# Side-chain swaps in a nanobody modelled against a DNA methyltransferase

The target was methylated-DNA--protein-cysteine methyltransferase from *Halalkalibacterium halodurans*.

Target sequence: MNLYQDYYFSPIGPMEILASDTHVRHIRFSTTPSHQRPNEQTDHCIRELTDYFAGTLTQFTVSIHMRGTPFQQEVWKALASIPYGDTRTYQQIAALIGRENAYRAVGQAISHNPLALVIPCHRVVGKTGKLTGFAWGVERKKQLLDHEAQSRYVSLRNVFPSSFPSEK

Starting nanobody, numbered sequentially: QVQLVETGGGLVQAGGSLRLSCAASGNIRRIVNMGWFRQAPGKQRELVAAITNGGLALYADSVKGRFTISRDNTKGSVYLQMNSLKPEDTAVYYCAAQSLIRYGGLEDYWGRGTQVTVSS

This is the structural model for those sequences.
Amino acid sequence: MNLYQDYYFSPIGPMEILASDTHVRHIRFSTTPSHQRPNEQTDHCIRELTDYFAGTLTQFTVSIHMRGTPFQQEVWKALASIPYGDTRTYQQIAALIGRENAYRAVGQAISHNPLALVIPCHRVVGKTGKLTGFAWGVERKKQLLDHEAQSRYVSLRNVFPSSFPSEK
Amino acid sequence: QVQLVETGGGLVQAGGSLRLSCAASGNIRRIVNMGWFRQAPGKQRELVAAITNGGLALYADSVKGRFTISRDNTKGSVYLQMNSLKPEDTAVYYCAAQSLIRYGGLEDYWGRGTQVTVSS
Repeated sequence: MNLYQDYYFSPIGPMEILASDTHVRHIRFSTTPSHQRPNEQTDHCIRELTDYFAGTLTQFTVSIHMRGTPFQQEVWKALASIPYGDTRTYQQIAALIGRENAYRAVGQAISHNPLALVIPCHRVVGKTGKLTGFAWGVERKKQLLDHEAQSRYVSLRNVFPSSFPSEK
Repeated sequence: QVQLVETGGGLVQAGGSLRLSCAASGNIRRIVNMGWFRQAPGKQRELVAAITNGGLALYADSVKGRFTISRDNTKGSVYLQMNSLKPEDTAVYYCAAQSLIRYGGLEDYWGRGTQVTVSS
């Protein structure tokens, strides 16, 4: 299988995108970019990440393929149903897949999410709204949730920010 | 790496309509967002409409309800339908695109512009 990779320097840190000829396979936060071998899938993903962080994209459309156990895929599918700007508790995800007593195993599956942002594990929070656990750090999780909460008013400035003065 | 060519400008009476088209060529796969700017004589260039890669359309207050932006991502084309035109809409209209550069940065590209003149 041919593998392609590229990087997106997001406002909350560098992100690595791995893709096949036809699907995005991994999206993760990385500390050190390496070589770039882009393709159509990595370009599409980075276009959407750009719009996500600009506040102008609420649903990803890039083609994805996730390798995992049937249980992991069931959990990741449930995560994918959480709307932009919403959250769910770990218990709510466990209940959604009919495995209320397996919420520890659900937490493990969530932590193995191969596709940051596209599979929105950052939208899963503790019972009291507490930010516990995120594969790429609780600070990034908070920043993503704050970003989604603040994106309710979208304007020309969000799309072409360089055409507007930065002062209020 | 991206070239933009506008067509569809011209002279029209107030209340009339025009449709601007912009064709992109070159590395269109890397285009993210597109828009229309305008510049009237003696004034600064202003952004009047923008459309994202995913099709979200946004407008300046001065043109809301009168102008409609659309795009065809496969052709790399963007369009501006201008209805209920007013003399104050008279300007050179420029097509703009934002294209990906290394590490997800963006670089802006502009066409040469097309004149729109609205007579009273």

All structures and outcomes came from computational predictions of the interface, and no affinity was measured.

## 1. N53H + R102S

In the starting nanobody, the initial reference, Asn53 (CDR2) hydrogen-bonded to target Arg47, and Arg102 (CDR3) to target Gln36. The modelled interaction became much weaker. Both bonds disappeared, although His53 still lay against Arg47. Binder Tyr103 also lost its backbone bond to target Phe9, suggesting a disturbed CDR3.

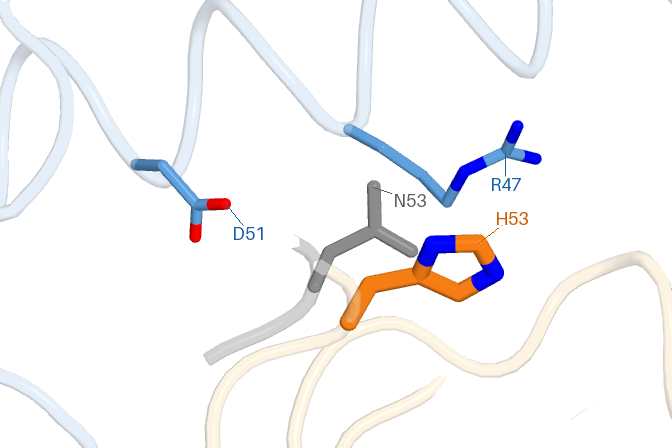
N53H beside target Arg47 and Asp51, with the old side chain gray, the new one orange and target residues blue. Throughout, dashed lines are the polar contacts of just the one model drawn; some don't hold up in repeat predictions, and the text doesn't count them.

## 2. R30W

Arg30 in CDR1 formed a salt bridge with target Asp43. Predicted affinity decreased sharply, and the variant could not be placed reliably. A bulky, neutral indole probably could not substitute for the charge pair.

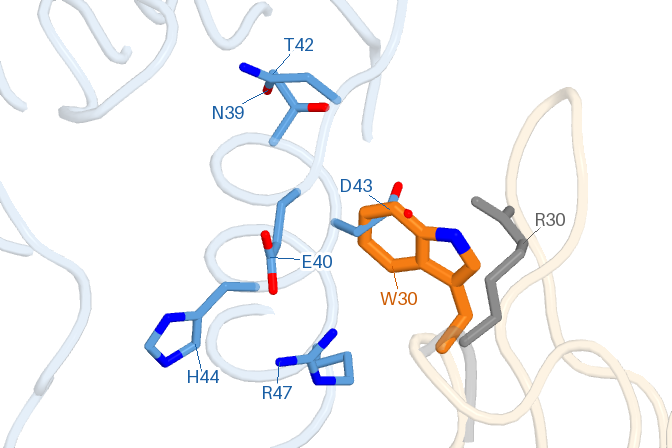
R30W overlaid on the reference pose, near target Glu40, Asp43 and Arg47.

## 3. N33S + L56S + Y103R

Binder Asn33 (CDR1) hydrogen-bonded to target Asp51, Leu56 (CDR2) touched target Thr56, and Tyr103 rested against target Tyr7, Phe9 and Gln36. This design was a far poorer predicted binder. Its pose was uncertain; lost packing was plausible, but no single swap could be blamed.

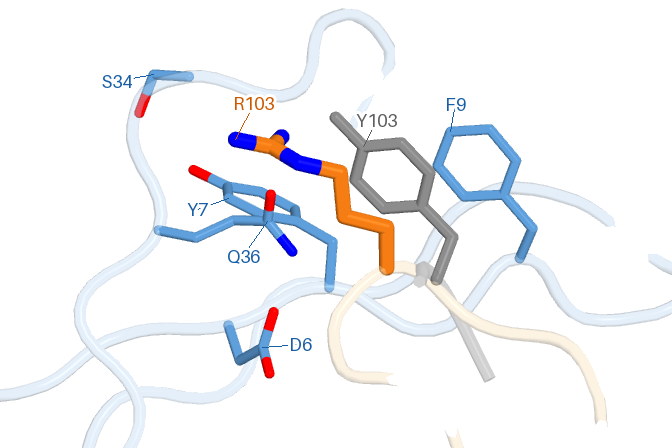
Y103R overlaid on the reference pose, near target Tyr7, Phe9 and Gln36.

## 4. R102S + Y103P + G104D

Within CDR3, Arg102 bonded to target Gln36, Tyr103 paired with the backbone of target Phe9, and Gly104 grazed target Tyr7, Tyr8, Ile46 and Thr50. The modelled interface deteriorated markedly. Pro103 and Asp104 touched Phe9, but both hydrogen bonds vanished. Proline lacks an amide hydrogen and an aromatic ring, which may have contributed.

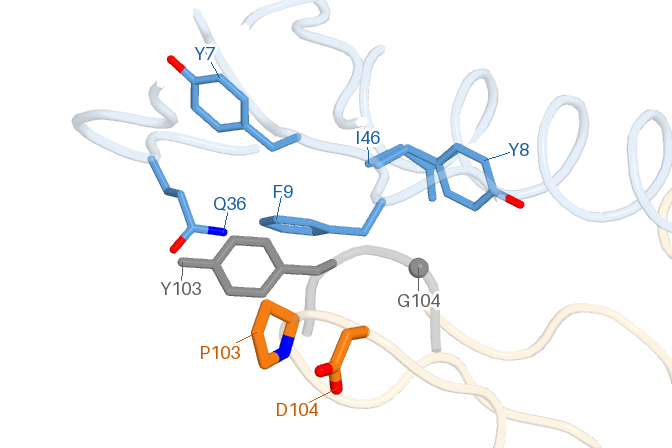
Y103P + G104D near target Tyr7, Tyr8 and Phe9.

## 5. R102S

Binder Arg102, the partner of target Gln36, was replaced alone. Predicted affinity was essentially unchanged, and the reference was kept. Ser102 only brushed Gln36, so that hydrogen bond appeared dispensable, implicating N53H in the decline of design 1.

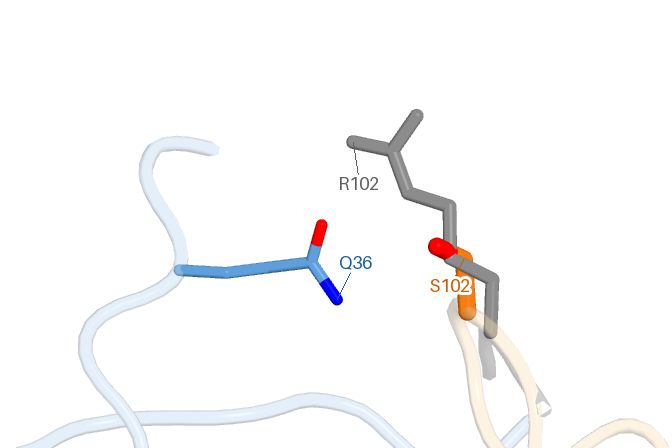
R102S beside target Gln36.

## 6. G35Y + L58T

Gly35 (CDR1) lightly touched target Phe160, while Leu58 (CDR2) lay across target Val154, Ser155 and Leu156. The variant was expected to be a much weaker binder. No dependable pose emerged. Tyrosine may have crowded Phe160, or threonine supplied too little nonpolar surface.

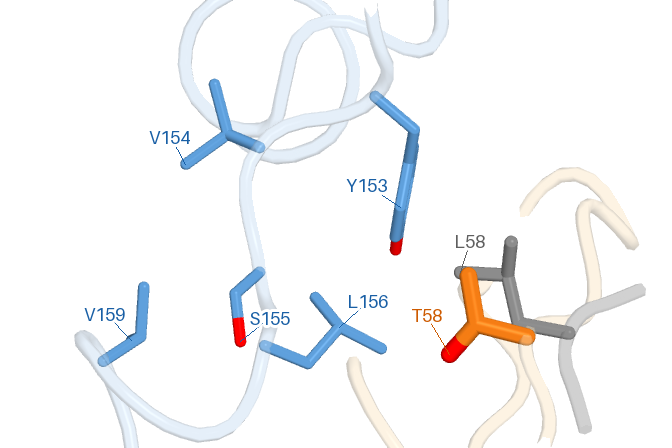
L58T near target Val154, Ser155 and Leu156.

## 7. N53H + G54N + R102S

Binder Asn53 and Arg102 bonded to target Arg47 and Gln36, respectively, and Gly54 (CDR2) skimmed target Asp51. The modelled interface improved, making this design the reference. His53 hydrogen-bonded to Arg47 and Asn54 to target Glu48, while Ser102 made no persistent contact. Only G54N separated this design from design 1, so the added bond may have helped seat the histidine.

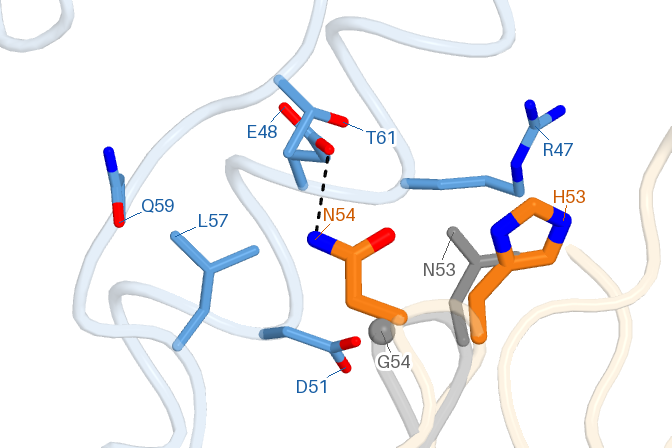
N53H + G54N near target Arg47, Glu48 and Asp51.

## 8. N33Y

Binder Asn33 bonded to target Asp51 and touched target Val159. Predicted affinity decreased. Tyr33 kept both contacts and reached target Thr50 and Phe160, but binder Asn54 lost its bond to target Glu48, and binder Val32 left target Arg47. Accommodating the ring seemingly cost more than it gained.

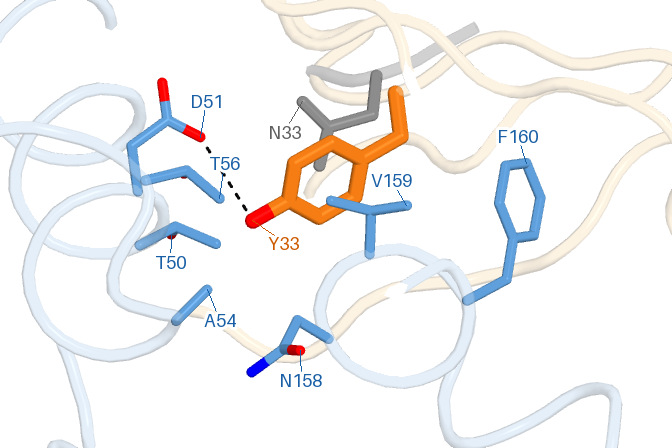
N33Y among target Thr50, Asp51, Val159 and Phe160.

## 9. N54G + G104D + D108T

Binder Asn54 and Asp108 (CDR3) hydrogen-bonded to target Glu48 and Ser162, respectively; binder Gly104 sat near target Tyr8 and Ile46. A far poorer predicted binder resulted, with no trustworthy pose. Restoring Gly54 beside His53 recreated the CDR2 of design 1, a likely liability, although either CDR3 swap could have contributed.

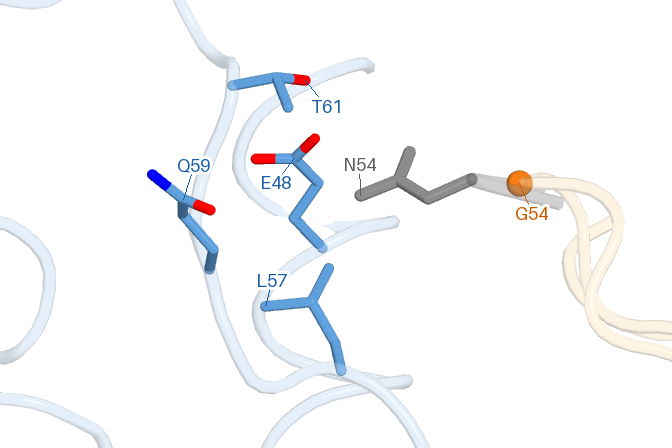
N54G near target Glu48, Leu57 and Thr61.

## 10. D108E

Binder Asp108 hydrogen-bonded to target Ser162. With glutamate there, the modelled interaction grew stronger, and the swap entered the reference. Glu108 retained the bond and also met target Phe160, its extra methylene probably providing reach without changing the charge.

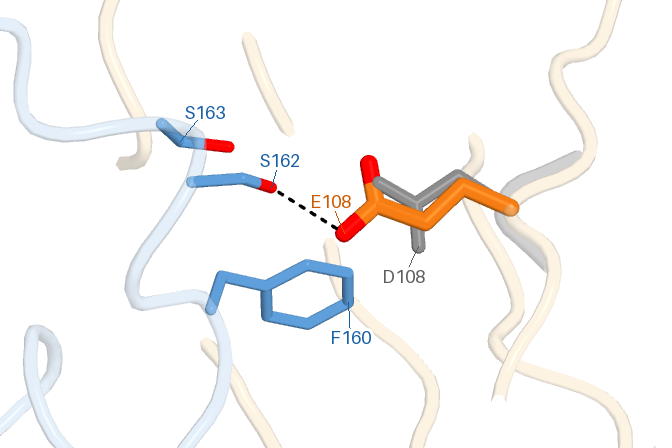
D108E near target Phe160, Ser162 and Ser163.

## 11. V32A + E107Q

Val32 (CDR1) leaned on target Arg47, whereas Glu107 (CDR3) had no lasting target contact. Predicted affinity increased, and both swaps were carried forward. Ala32 still touched Arg47, and Gln107 remained unengaged. Binder Asn33 lost its bond to target Asp51, and binder Leu106 its contact with target Thr50. The contacts did not explain the gain, and neither swap was tested alone.

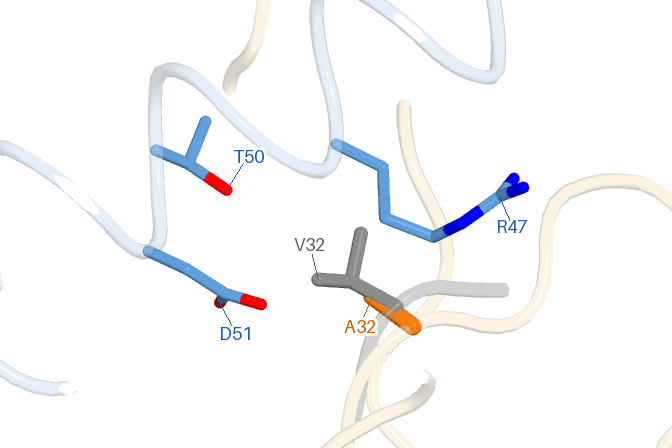
V32A near target Arg47, Thr50 and Asp51.

## 12. Y103N

Binder Tyr103 contacted target Tyr7, Phe9 and Gln36, hydrogen-bonding to Gln36 and the Phe9 backbone. The modelled interface deteriorated. Asn103 made only glancing contact with Phe9, suggesting that the aromatic ring had helped hold the backbones together.

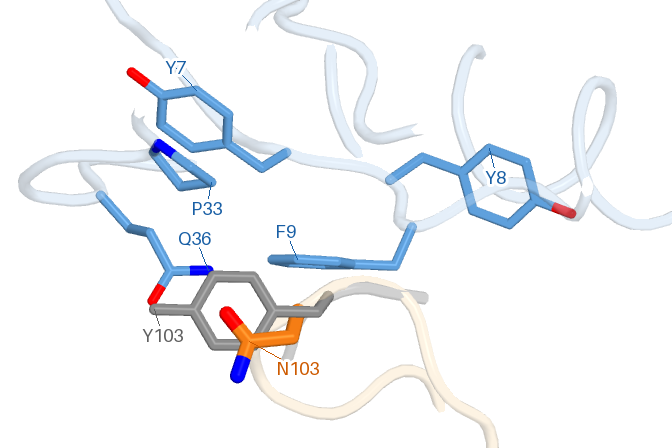
Y103N near target Tyr7, Phe9 and Gln36.

## 13. L58Y + G104Q

Binder Leu58 covered target Val154 through Leu156, and binder Gly104 lay close to target Tyr7, Tyr8, Ile46 and Thr50. Predicted affinity decreased steeply, and the binding orientation was unresolved. Both swaps added bulk, so crowding at either site was possible.

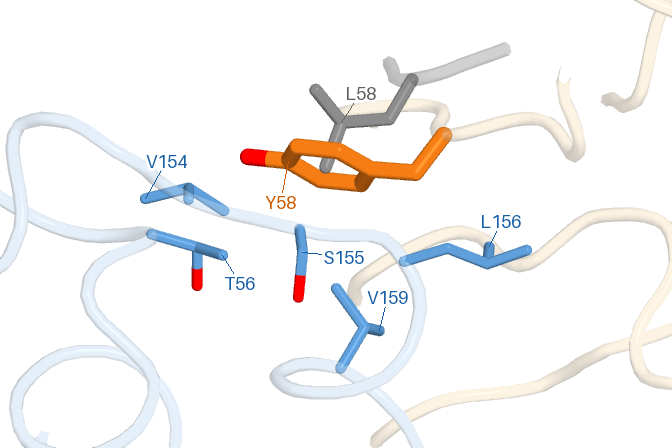
L58Y near target Val154, Leu156 and Val159.

## 14. R29P + Y59F + A96V

Arg29 (CDR1) grazed target Glu40 and Arg47, Tyr59 (CDR2) brushed target Leu156, and Ala96 (CDR3) abutted target Phe160. The modelled interaction weakened greatly. Phe59 and Val96 preserved their contacts, but Pro29 held none steadily, and binder Leu56, Leu58 and Leu100 each lost packing. Proline may have reshaped CDR1, or valine nudged Phe160.

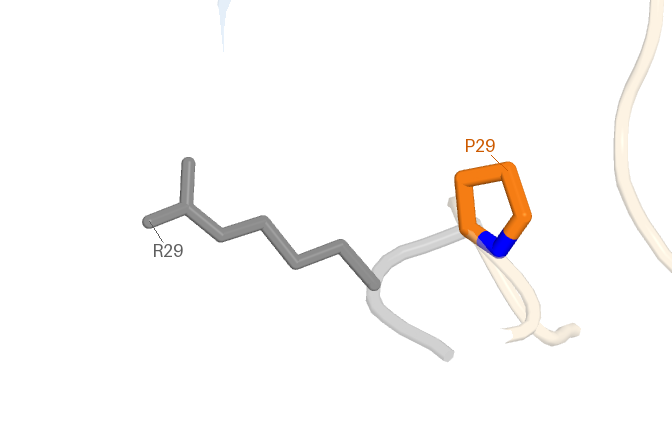
R29P, with the old binder superposed on the new pose and no target residue close enough to draw.

## 15. R30F + L58S + S102T

Binder Arg30 paired with target Asp43, binder Leu58 covered target Val154 through Leu156, and binder Ser102 skimmed target Gln36. This design was expected to bind far more weakly. The pose shifted: Phe30 and Thr102 met target Leu96, Ser58 bonded to the target Val154 backbone, and contacts with target Arg47 and Glu48 were lost. Removing both a salt bridge and a hydrophobic anchor probably allowed the shift.

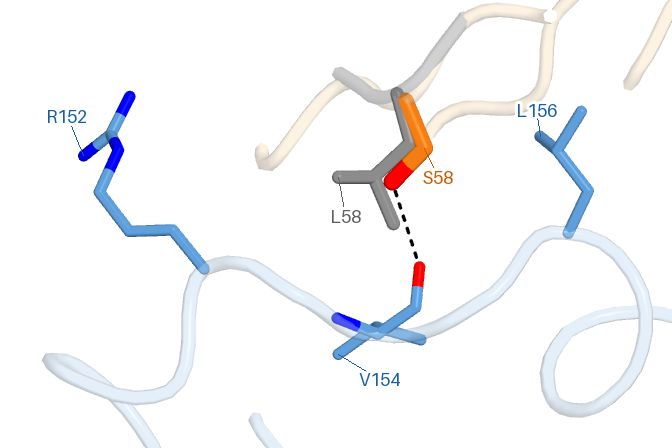
L58S near target Arg152, Val154 and Leu156, with the old binder superposed on the new pose.

## Final design and interface preferences

Design 11 ranked best overall and was a far better predicted binder than the start. It carried V32A + N53H + G54N + R102S + E107Q + D108E, and its interface was modelled with confidence.

Final sequence: QVQLVETGGGLVQAGGSLRLSCAASGNIRRIANMGWFRQAPGKQRELVAAITHNGLALYADSVKGRFTISRDNTKGSVYLQMNSLKPEDTAVYYCAAQSLISYGGLQEYWGRGTQVTVSS

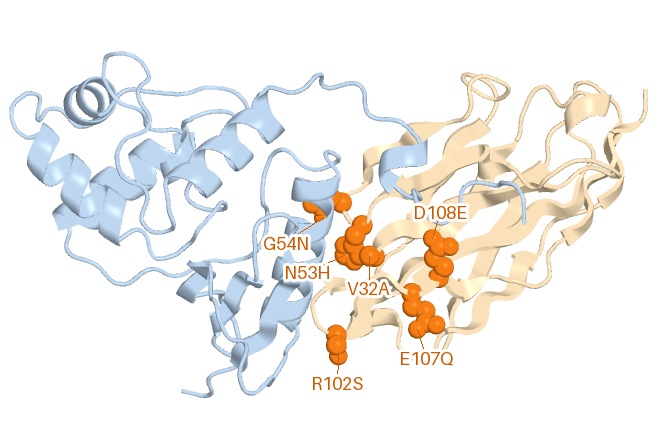
The final complex, with the target pale blue, the binder pale orange and side chains differing from the start as orange spheres.

Along the target helix, the predictions favored polar partners: positively charged Arg30 for target Asp43, and His53 together with Asn54 for target Arg47 and Glu48. Compact residues suited binder positions 32 and 33.

Around target Val154 to Phe164, the favored model used nonpolar binder residues: Leu58, Ala96 and the unvaried Phe37, Leu47 and Ala50. Binder Gln98 bonded to the target Val159 backbone, and glutamate was preferred to aspartate at binder position 108. Aromatic Tyr103 engaged the target strand at Tyr7 and Phe9.

The predictions disfavored aromatics at binder positions 30 and 33, His53 beside Gly54, and loss of Tyr103. Replacing binder Leu58 or Gly104 also fared poorly, although these swaps were only tested alongside others.